Engineer: The surface this binder covers on the target, the NUDIX hydrolase MutT (8-oxo-dGTP pyrophosphatase) from Acidocella aromatica, is a patchwork of strands, the loops beside them and one stretch of helix. Every structure we discuss is a model, and whether a change helps or hurts binding is a computed prediction that no measurement has confirmed. These are the starting sequences.
Target: MAVPLTEAELRRRLPPGFGHARLSAPRHKPAAVLVALEPERGVWLTRRAAAMPSHAGQVSFPGGKIEPQDDSPEAAALREAQEEIGLDPGCVEILGRMDDHVTLTGFHIAPVIGLVPKNVQLRAEPGEVEEIFCLSFEVLLDPALPRRRRAVMSGRELAFYIWPHRDHVIWGATGEMLRRLALRLRGEE
Starting binder, 66 residues: QDFEEFEYLNARDLSEKDLKELKKLFKEQVKEFREEEGDKNPKLVKQLEKTMKDDYKEVLEVAKER

Folding the sequences together gives this model.
């Protein structure tokens, strides 16, 4: 818990082959996100700009739809991160992917894990991003987080996960992908 | 206990009954979160409420596209 997550320690906890791609989601739009890990600090997230047509003010990883010009989900994640938070793709080392994630609203997301340099310089794209912030490894490694919520819908038991951070709630697809990352970093997956 | 992850539901497959239950589910979650966090984190509760209202609107739009 108090152990710093150095670059070497992150590589030990995220060894090759830790994630798996899903086979097919033909009714879902393909997307990719960058899980950008800064050694000894945490994971970089964005908050959507208030002017965005949907999900304004929500927290997410940098990312978006995979476009025809993208050679891979990794390329899409890096392209979107450069656009949204000014992250130089040449500074990112891709470690691998976590399992694909599908969303309630029709996206099939490839989460791409990347190491970024310590003290990385980032800049929010004003039309898309209101704020960029780093969710610390202290939060990610806290065994009391995320808070699990249970619900029943149409006789089915559902679970979803909430990460509180200052005056923002992280939930939905982002919250679940953070949970899977946290489990891996804690040695529980 | 076996739980389905909420995000693996597909809005295109939700019935009218499911959509009504989903709306109730979102409202209940905000209410419970408010009871837990209210005085300590009023901005956090407000943000969750907005997020869930926006997410429900998008679910409705996706459900109507079929």
């Amino acid at each position: 818990m108090a152990v710093p997550l150095t670059e070497a320690e992150l590589r030990r906890r995220l060894p090759p082959g830790f994630g798996h791609a899903r086979l097919s989601a033909p009714r879902h739009k393909p997307a990719a996100v960058l899980v950008a890990l800064e050694p000894e600090r945490g994971v970089w997230l964005t908050r959507r700009a208030a002017a965005m047509p949907s999900h304004a003010g929500q927290v997410s990883f940098p990312g978006g739809k995979i476009e025809p010009q993208d050679d891979s989900p990794e390329a899409a994640a890096l392209r979107e991160a450069q656009e949204e938070i000014g992250l130089d793709p040449g500074c990112v080392e891709i470690l691998g992917r976590m399992d694909d994630h599908v969303t309630l609203t029709g996206f099939h997301i490839a989460p791409v894990i990347g190491l970024v340099p310590k003290n990385v310089q980032l800049r929010a794209e004003p039309g898309e991003v209101e704020e960029i912030f780093c969710l610390s490894f202290e939060v990610l490694l806290d065994p009391a987080l995320p808070r699990r919520r249970r619900a029943v819908m149409s006789g089915r038991e559902l679970a979803f996960y909430i990460w509180p951070h200052r005056d923002h709630v992280i939930w939905g697809a982002t919250g679940e992908m953070l949970r899977r990352l946290a489990l891996r970093l804690r040695g529980e997956e | 206990q076996d739980f389905e992850e909420f995000e693996y539901l597909n809005a295109r497959d939700l019935s009218e009954k499911d959509l009504k239950e989903l709306k109730k589910l979102f409202k209940e979650q905000v209410k419970e979160f408010r009871e837990e966090e209210g005085d300590k984190n009023p901005k956090l509760v407000k943000q969750l409420e907005k997020t869930m209202k926006d997410d429900y609107k998008e679910v409705l739009e996706v459900a109507k596209e079929r």
How does the starting binder sit on that surface?

Analyst: Three parts of it make contact. Its N-terminal loop runs beside the target's Arg156 to Phe160 strand and Leu104. Its first helix crosses the strand from Arg149 to Met153, and its second reaches the target's His55, Val169 and Trp171.

Engineer: Start on the second helix. Binder Asp55 hydrogen-bonds to the target's His55, Gln58 and Trp171. What is the net effect on binding when D55M replaces it?

Analyst: A predicted net gain, so this variant becomes the running best. Met55 gives up all three hydrogen bonds but still lies against the target's Trp171. A plausible reason is that a long, apolar side chain suits the tryptophan better than a charged one.

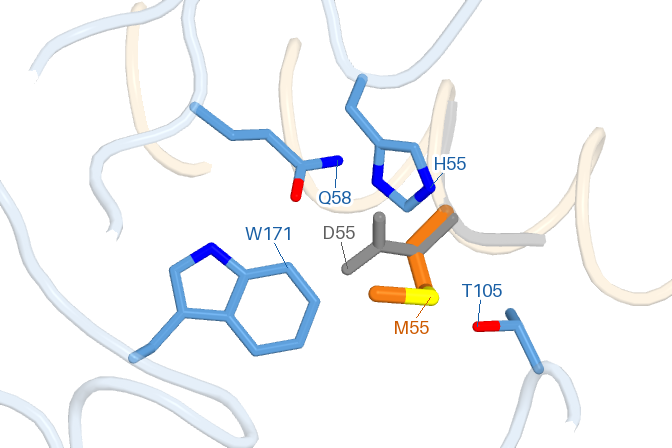
Close-up of D55M with target residues His55, Gln58, Thr105 and Trp171; the old side chain is gray, the new one orange and the target blue. In every panel, a dashed line is a polar contact in that particular model; only those that persist from model to model count as bonds in the text.

Engineer: Now the N-terminal loop, where binder Tyr8 touches the target's Leu23 and Val102. Does Y8I strengthen the binder's hold?

Analyst: No, binding is predicted to get weaker, and the running best stays as it was. Ile8 keeps Val102 but loses Leu23. The smaller side chain, without an aromatic ring, probably covers less of this surface.

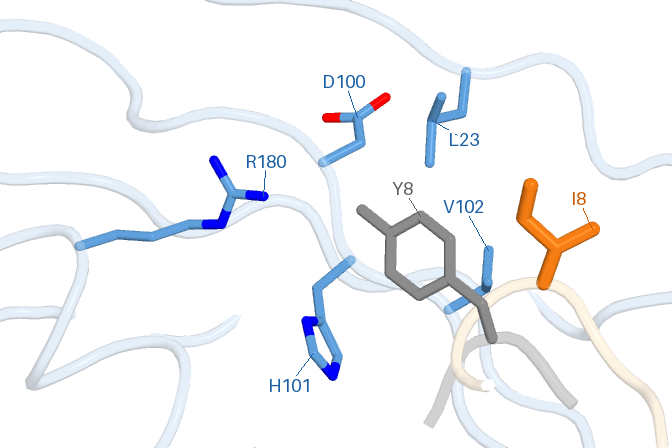
Close-up of Y8I with target residues Leu23, Asp100, His101, Val102 and Arg180.

Engineer: The first helix has two mutations together, Q29E and E37Y. Gln29 hydrogen-bonds to the target's Arg149, and Glu37 forms a salt bridge with its Arg147. Would the binder hold on more firmly with both?

Analyst: Less firmly, by the prediction, so neither is carried forward. Glu29 gains salt bridges to the target's Arg147 and Arg149, while Tyr37 swaps its salt bridge for contact with Pro164. Binder Phe3, far from both mutations, also loses several contacts. The local changes don't clearly explain the result, and the pair can't be separated.

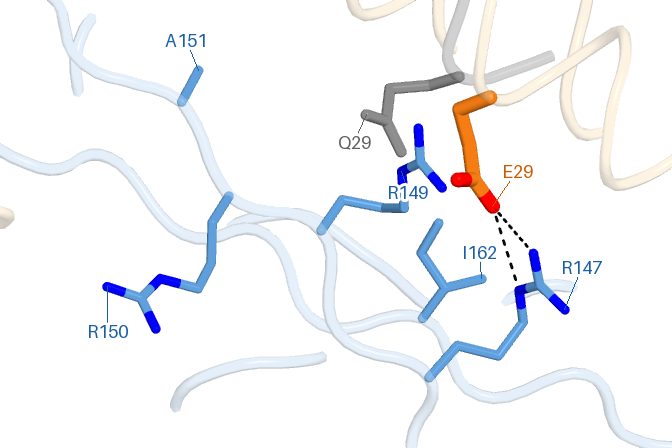
Close-up of Q29E with target residues Arg147, Arg149, Arg150, Ala151 and Ile162.

Engineer: F3Y and E4I come together at the start of the loop. Phe3 lies against the target's Arg150 and the Glu157 to Ala159 stretch; Glu4 has a salt bridge to Arg156. Keep or toss, binding-wise?

Analyst: Keep; binding is predicted to improve, and both mutations enter the running best. Tyr3 stays on Glu157, Leu158 and Ala159 and trades Arg150 for Arg148. Ile4 loses the salt bridge but touches Leu158, with its backbone bonds to Glu157 and Ala159 intact. An apolar side chain probably suits Leu158, though the gain belongs to the pair.

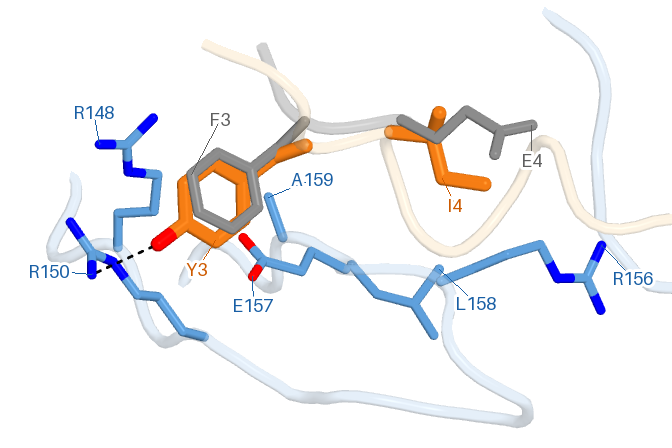
Close-up of F3Y and E4I with target residues Arg148, Arg150, Arg156, Glu157, Leu158 and Ala159.

Engineer: E32D sits on the first helix and E58A on the second. Glu32 only grazes the target's Arg149, whereas Glu58 touches Ser54 and Thr105 and hydrogen-bonds to the backbone of His55. What happens to binding?

Analyst: It probably deteriorates, so the running best is unchanged. Asp32 grazes Arg149 just as Glu32 did. Ala58 keeps only Thr105, and a side chain that short and apolar can't replace the hydrogen bond. That makes E58A the likelier culprit, but the two weren't tested apart.

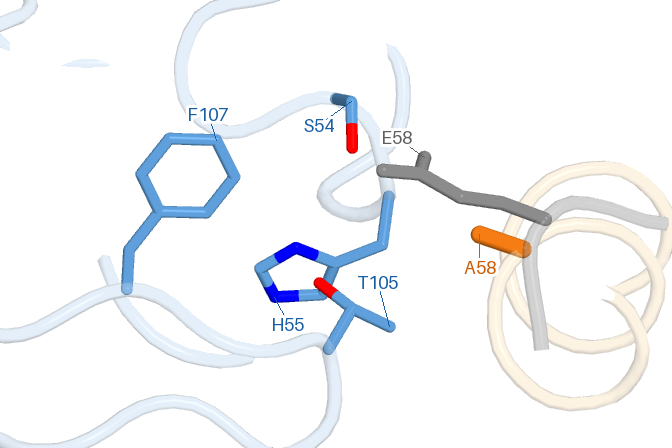
Close-up of E58A with target residues Ser54, His55, Thr105 and Phe107.

Engineer: Near the end of the second helix, binder Val62 rests on the target's Thr105. Is the V62I variant predicted to be the better binder?

Analyst: No, it is predicted to be comparable, and the running best keeps Val62. Ile62 makes the same contact with Thr105, which fits a modest change between two similar apolar side chains.

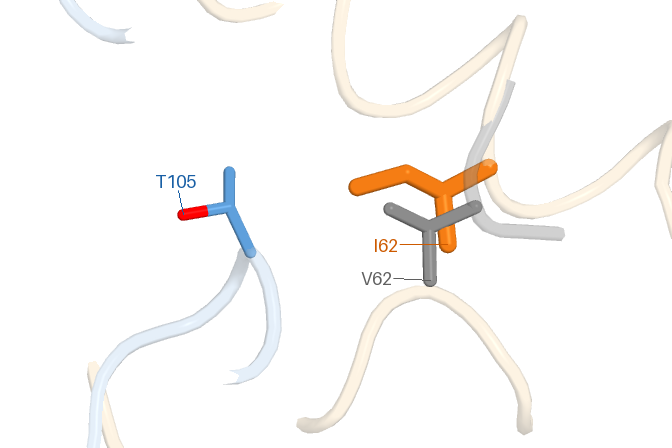
Close-up of V62I with target residue Thr105.

Engineer: Take V62I again, this time with T51Q. Thr51 touches the target's Gln58 and Trp171 and hydrogen-bonds to Trp171. What is the net effect of the two together?

Analyst: A net gain in predicted binding, and both mutations are carried forward. Gln51 keeps everything Thr51 had and adds a hydrogen bond to the backbone of Gly57, probably because it is longer. Since V62I alone left binding about level, the gain most likely comes from T51Q, which wasn't tested alone.

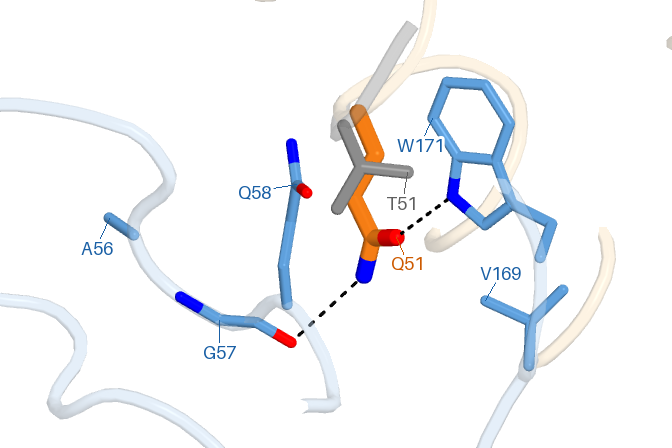
Close-up of T51Q with target residues Ala56, Gly57, Gln58, Val169 and Trp171.

Engineer: Back in the loop, E5Q is paired with L9I. Glu5 has salt bridges to the target's Arg179 and Arg180 but lies close to Glu176, and Leu9 sits on Met153 and Leu158. Does the pair strengthen the hold?

Analyst: No, the prediction is weaker binding, and the running best stays. Gln5 loses both salt bridges and has only marginal contact left. Ile9 keeps its two partners and adds Leu104. Losing a negative charge that faces two arginines is a reasonable explanation, though the mutations came together.

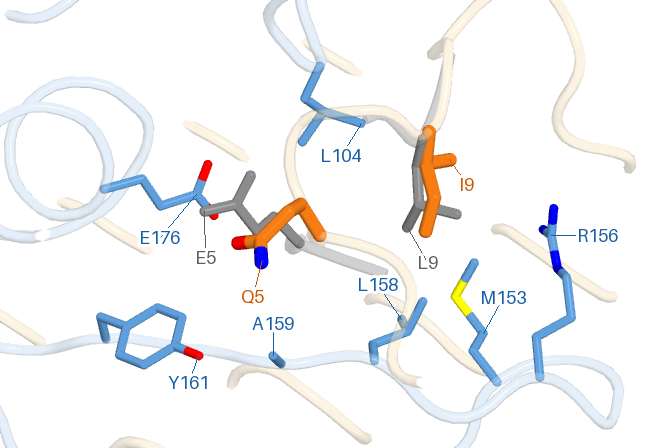
Close-up of E5Q and L9I with target residues Leu104, Met153, Arg156, Leu158, Ala159, Tyr161 and Glu176.

Engineer: Next, E7R with F33H. Glu7 bonds to the target's Leu104 through both backbone and side chain, and also reaches Ala173 and Glu176. Phe33, on the first helix, touches Ile162. Would this variant hold on more firmly?

Analyst: Much less firmly, by the prediction; neither mutation is kept. Arg7 loses all those hydrogen bonds, retaining only contact with His101 and an unfavorable closeness to the target's Arg180. His33 exchanges Ile162 for Arg149. The reversed charge at position 7 probably hurts, but F33H may contribute.

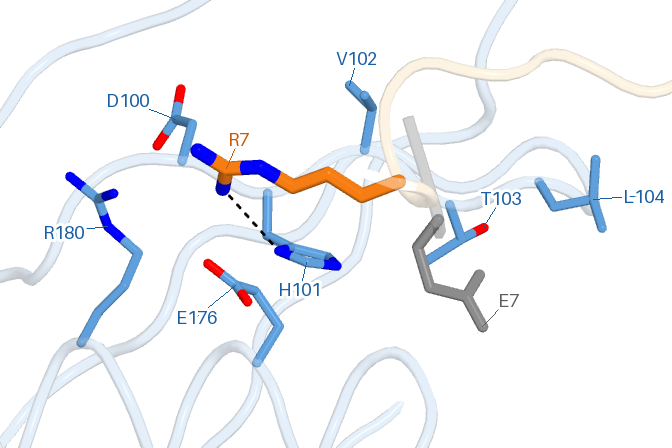
Close-up of E7R with target residues Asp100, His101, Val102, Thr103, Leu104, Glu176 and Arg180.

Engineer: Y8K comes with L25Y. In the running best, Tyr8 hydrogen-bonds to the target's Arg180 and to the backbone of Asp100, and it covers His101 and Val102. Leu25 sits on Ala151 and Phe160. Keep or toss?

Analyst: Toss; binding is predicted to worsen, so Tyr8 and Leu25 remain. Lys8 keeps only Val102 and brings a positive charge near Arg180. Tyr25 touches the same two residues as Leu25. Losing the aromatic ring at position 8 again goes with weaker predicted binding, although L25Y could share the blame.

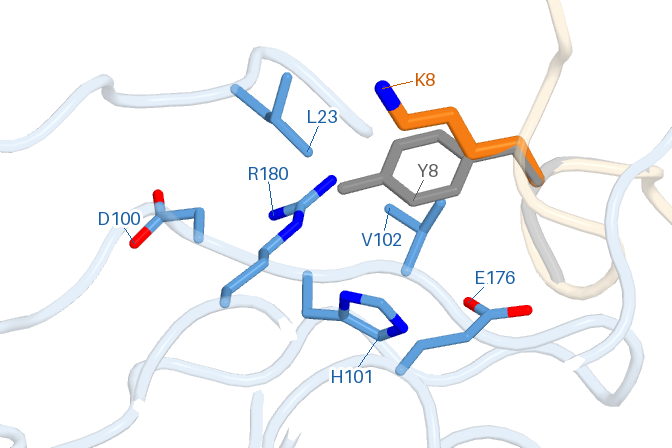
Close-up of Y8K with target residues Leu23, Asp100, His101, Val102, Glu176 and Arg180.

Engineer: Position 4 again, now I4W. Ile4 lies on the target's Leu158, with backbone bonds to Glu157 and Ala159. What happens to binding?

Analyst: It probably deteriorates badly, and Ile4 stays. Trp4 still touches Leu158 and adds Arg156, but the backbone bond to Glu157 is gone. Neighboring Phe6 and Glu7 also lose their backbone bonds to Glu176. The likeliest reason is that tryptophan is too bulky for this spot.

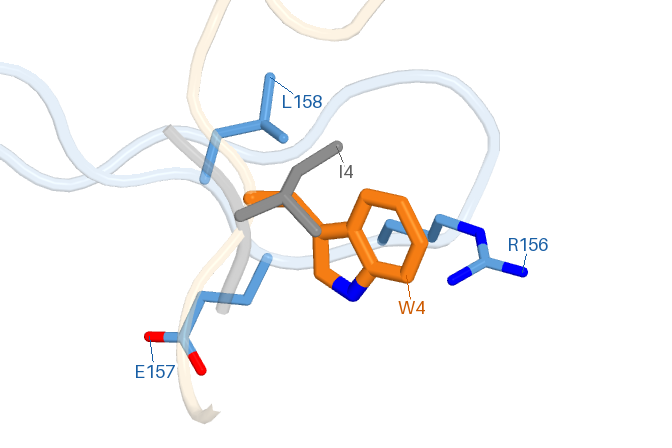
Close-up of I4W with target residues Arg156, Glu157 and Leu158.

Engineer: F6L and L9W change two apolar residues in the loop. Phe6 touches the target's Leu104 and Phe160, and its backbone bonds to Ala159 and Glu176; Leu9 covers Met153 and Leu158. Is this the better binder?

Analyst: No, it is predicted to be worse, and the running best is unchanged. Leu6 keeps Phe160 but loses Leu104 and both backbone bonds. Trp9 holds Met153 and swaps Leu158 for Arg156. The smaller side chain at position 6 may fill the site less well, but the mutations can't be judged separately.

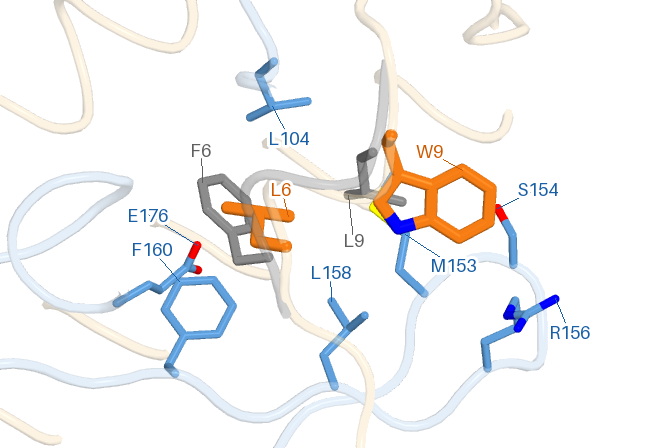
Close-up of F6L and L9W with target residues Leu104, Met153, Ser154, Arg156, Leu158, Phe160 and Glu176.

Engineer: N10S, in the loop, is joined by L44F on the second helix. Asn10 has only slight contact with the target, while Leu44 touches Arg166, Asp167 and His168. What is the net effect?

Analyst: A large net loss in predicted binding, so neither is carried forward. Ser10 remains marginal. Phe44 keeps His168, drops Arg166 and Asp167, and picks up Pro164 and Val169. That looks like a fair exchange, so the contacts don't explain so large a drop.

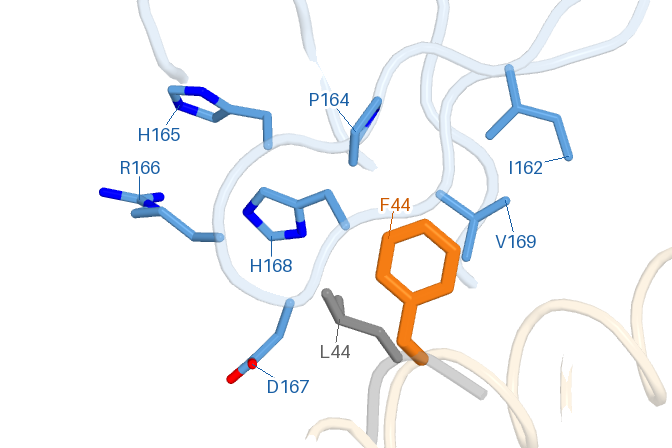
Close-up of L44F with target residues Ile162, Pro164, His165, Arg166, Asp167, His168 and Val169.

Engineer: At position 51, Q51N shortens the side chain but keeps the amide. Does it strengthen the hold?

Analyst: No, binding is predicted to stay roughly where it was, and the running best keeps Gln51. Asn51 makes the same contacts with the target's Gly57, Gln58 and Trp171. The shared amide probably matters more than the exact length.

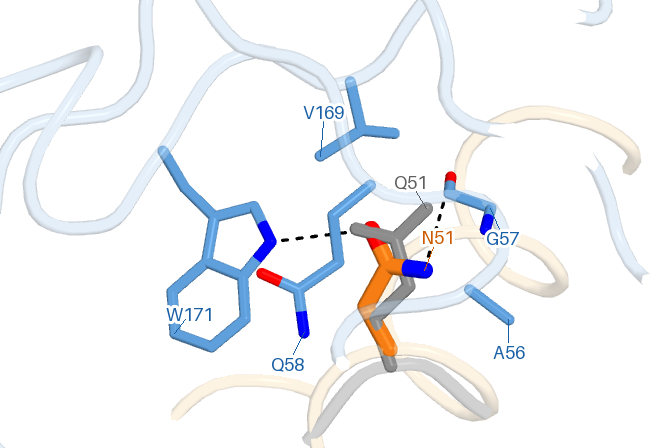
Close-up of Q51N with target residues Ala56, Gly57, Gln58, Val169 and Trp171.

Engineer: Position 3 returns with Y3K. Tyr3 lies on the target's Arg148, Glu157 and Ala159 and hydrogen-bonds to Arg179. Would lysine there make the binder hold more firmly?

Analyst: Far less firmly, by the prediction, so Tyr3 stays. Lys3 keeps no lasting contact with the target, and Phe6 and Glu7 lose their backbone bonds to Glu176. Lysine has no ring to lay on the surface, and its positive charge is probably unwelcome near Arg148 and Arg179.

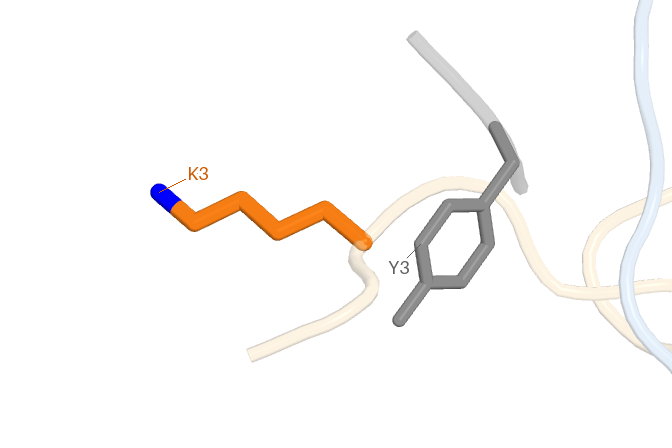
Close-up of Y3K, with the old binder laid onto the new pose and no target residue close enough to be drawn.

Engineer: A11M, at the end of the loop, is paired with K43L on the second helix. Ala11 touches the target's Leu104 and shares a backbone bond with it; Lys43 has no lasting contact. Keep or toss?

Analyst: Toss; binding is predicted to worsen greatly. Met11 still touches Leu104 but loses the backbone bond, and Leu43 is as detached as Lys43 was. The larger side chain at position 11 may disturb the close approach to Leu104, though K43L can't be ruled out.

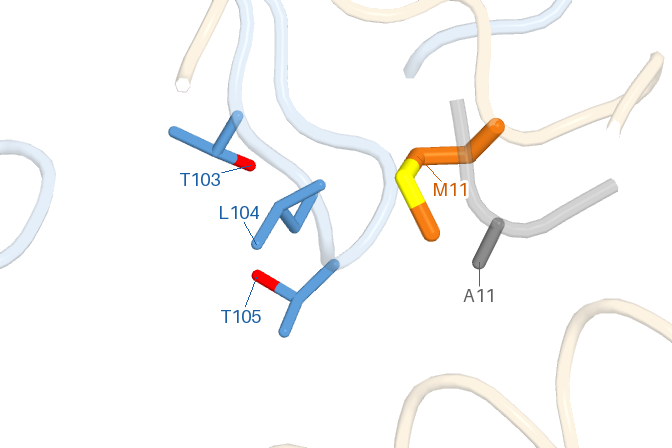
Close-up of A11M with target residues Thr103, Leu104 and Thr105.

Engineer: Which design is the overall best, then?

Analyst: The one carrying F3Y, E4I, T51Q, D55M and V62I, predicted to bind far better than the starting design.
Final binder: QDYIEFEYLNARDLSEKDLKELKKLFKEQVKEFREEEGDKNPKLVKQLEKQMKDMYKEVLEIAKER

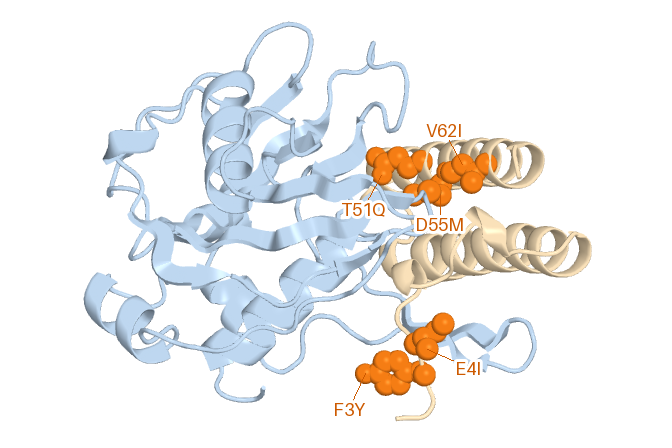
The whole final complex, with the target pale blue, the binder pale orange and the side chains that differ from the start shown as orange spheres.

Engineer: What does this target want from a binder?

Analyst: The predictions favor a loop that keeps its backbone bonds to the target's Leu104, Glu157 and Ala159. Position 3 wants an aromatic residue rather than lysine, and position 4 a medium-sized apolar one rather than tryptophan. Position 8 favors tyrosine over isoleucine and, less certainly, over lysine. Glutamates at 5 and 7 suit the arginines and backbone nearby, Phe6 looks worth keeping, and position 11 seems to need something small, but those four readings rest on paired mutations.

On the second helix, methionine at 55 suits Trp171 better than aspartate, and an amide at 51, glutamine or asparagine, serves Gly57 and Trp171. Position 62 accepts valine or isoleucine. Glu58 and Leu44 are best left alone, again on paired evidence. Above all, avoid adding positive charge beside the target's arginines, or bulk where the loop runs close to the target.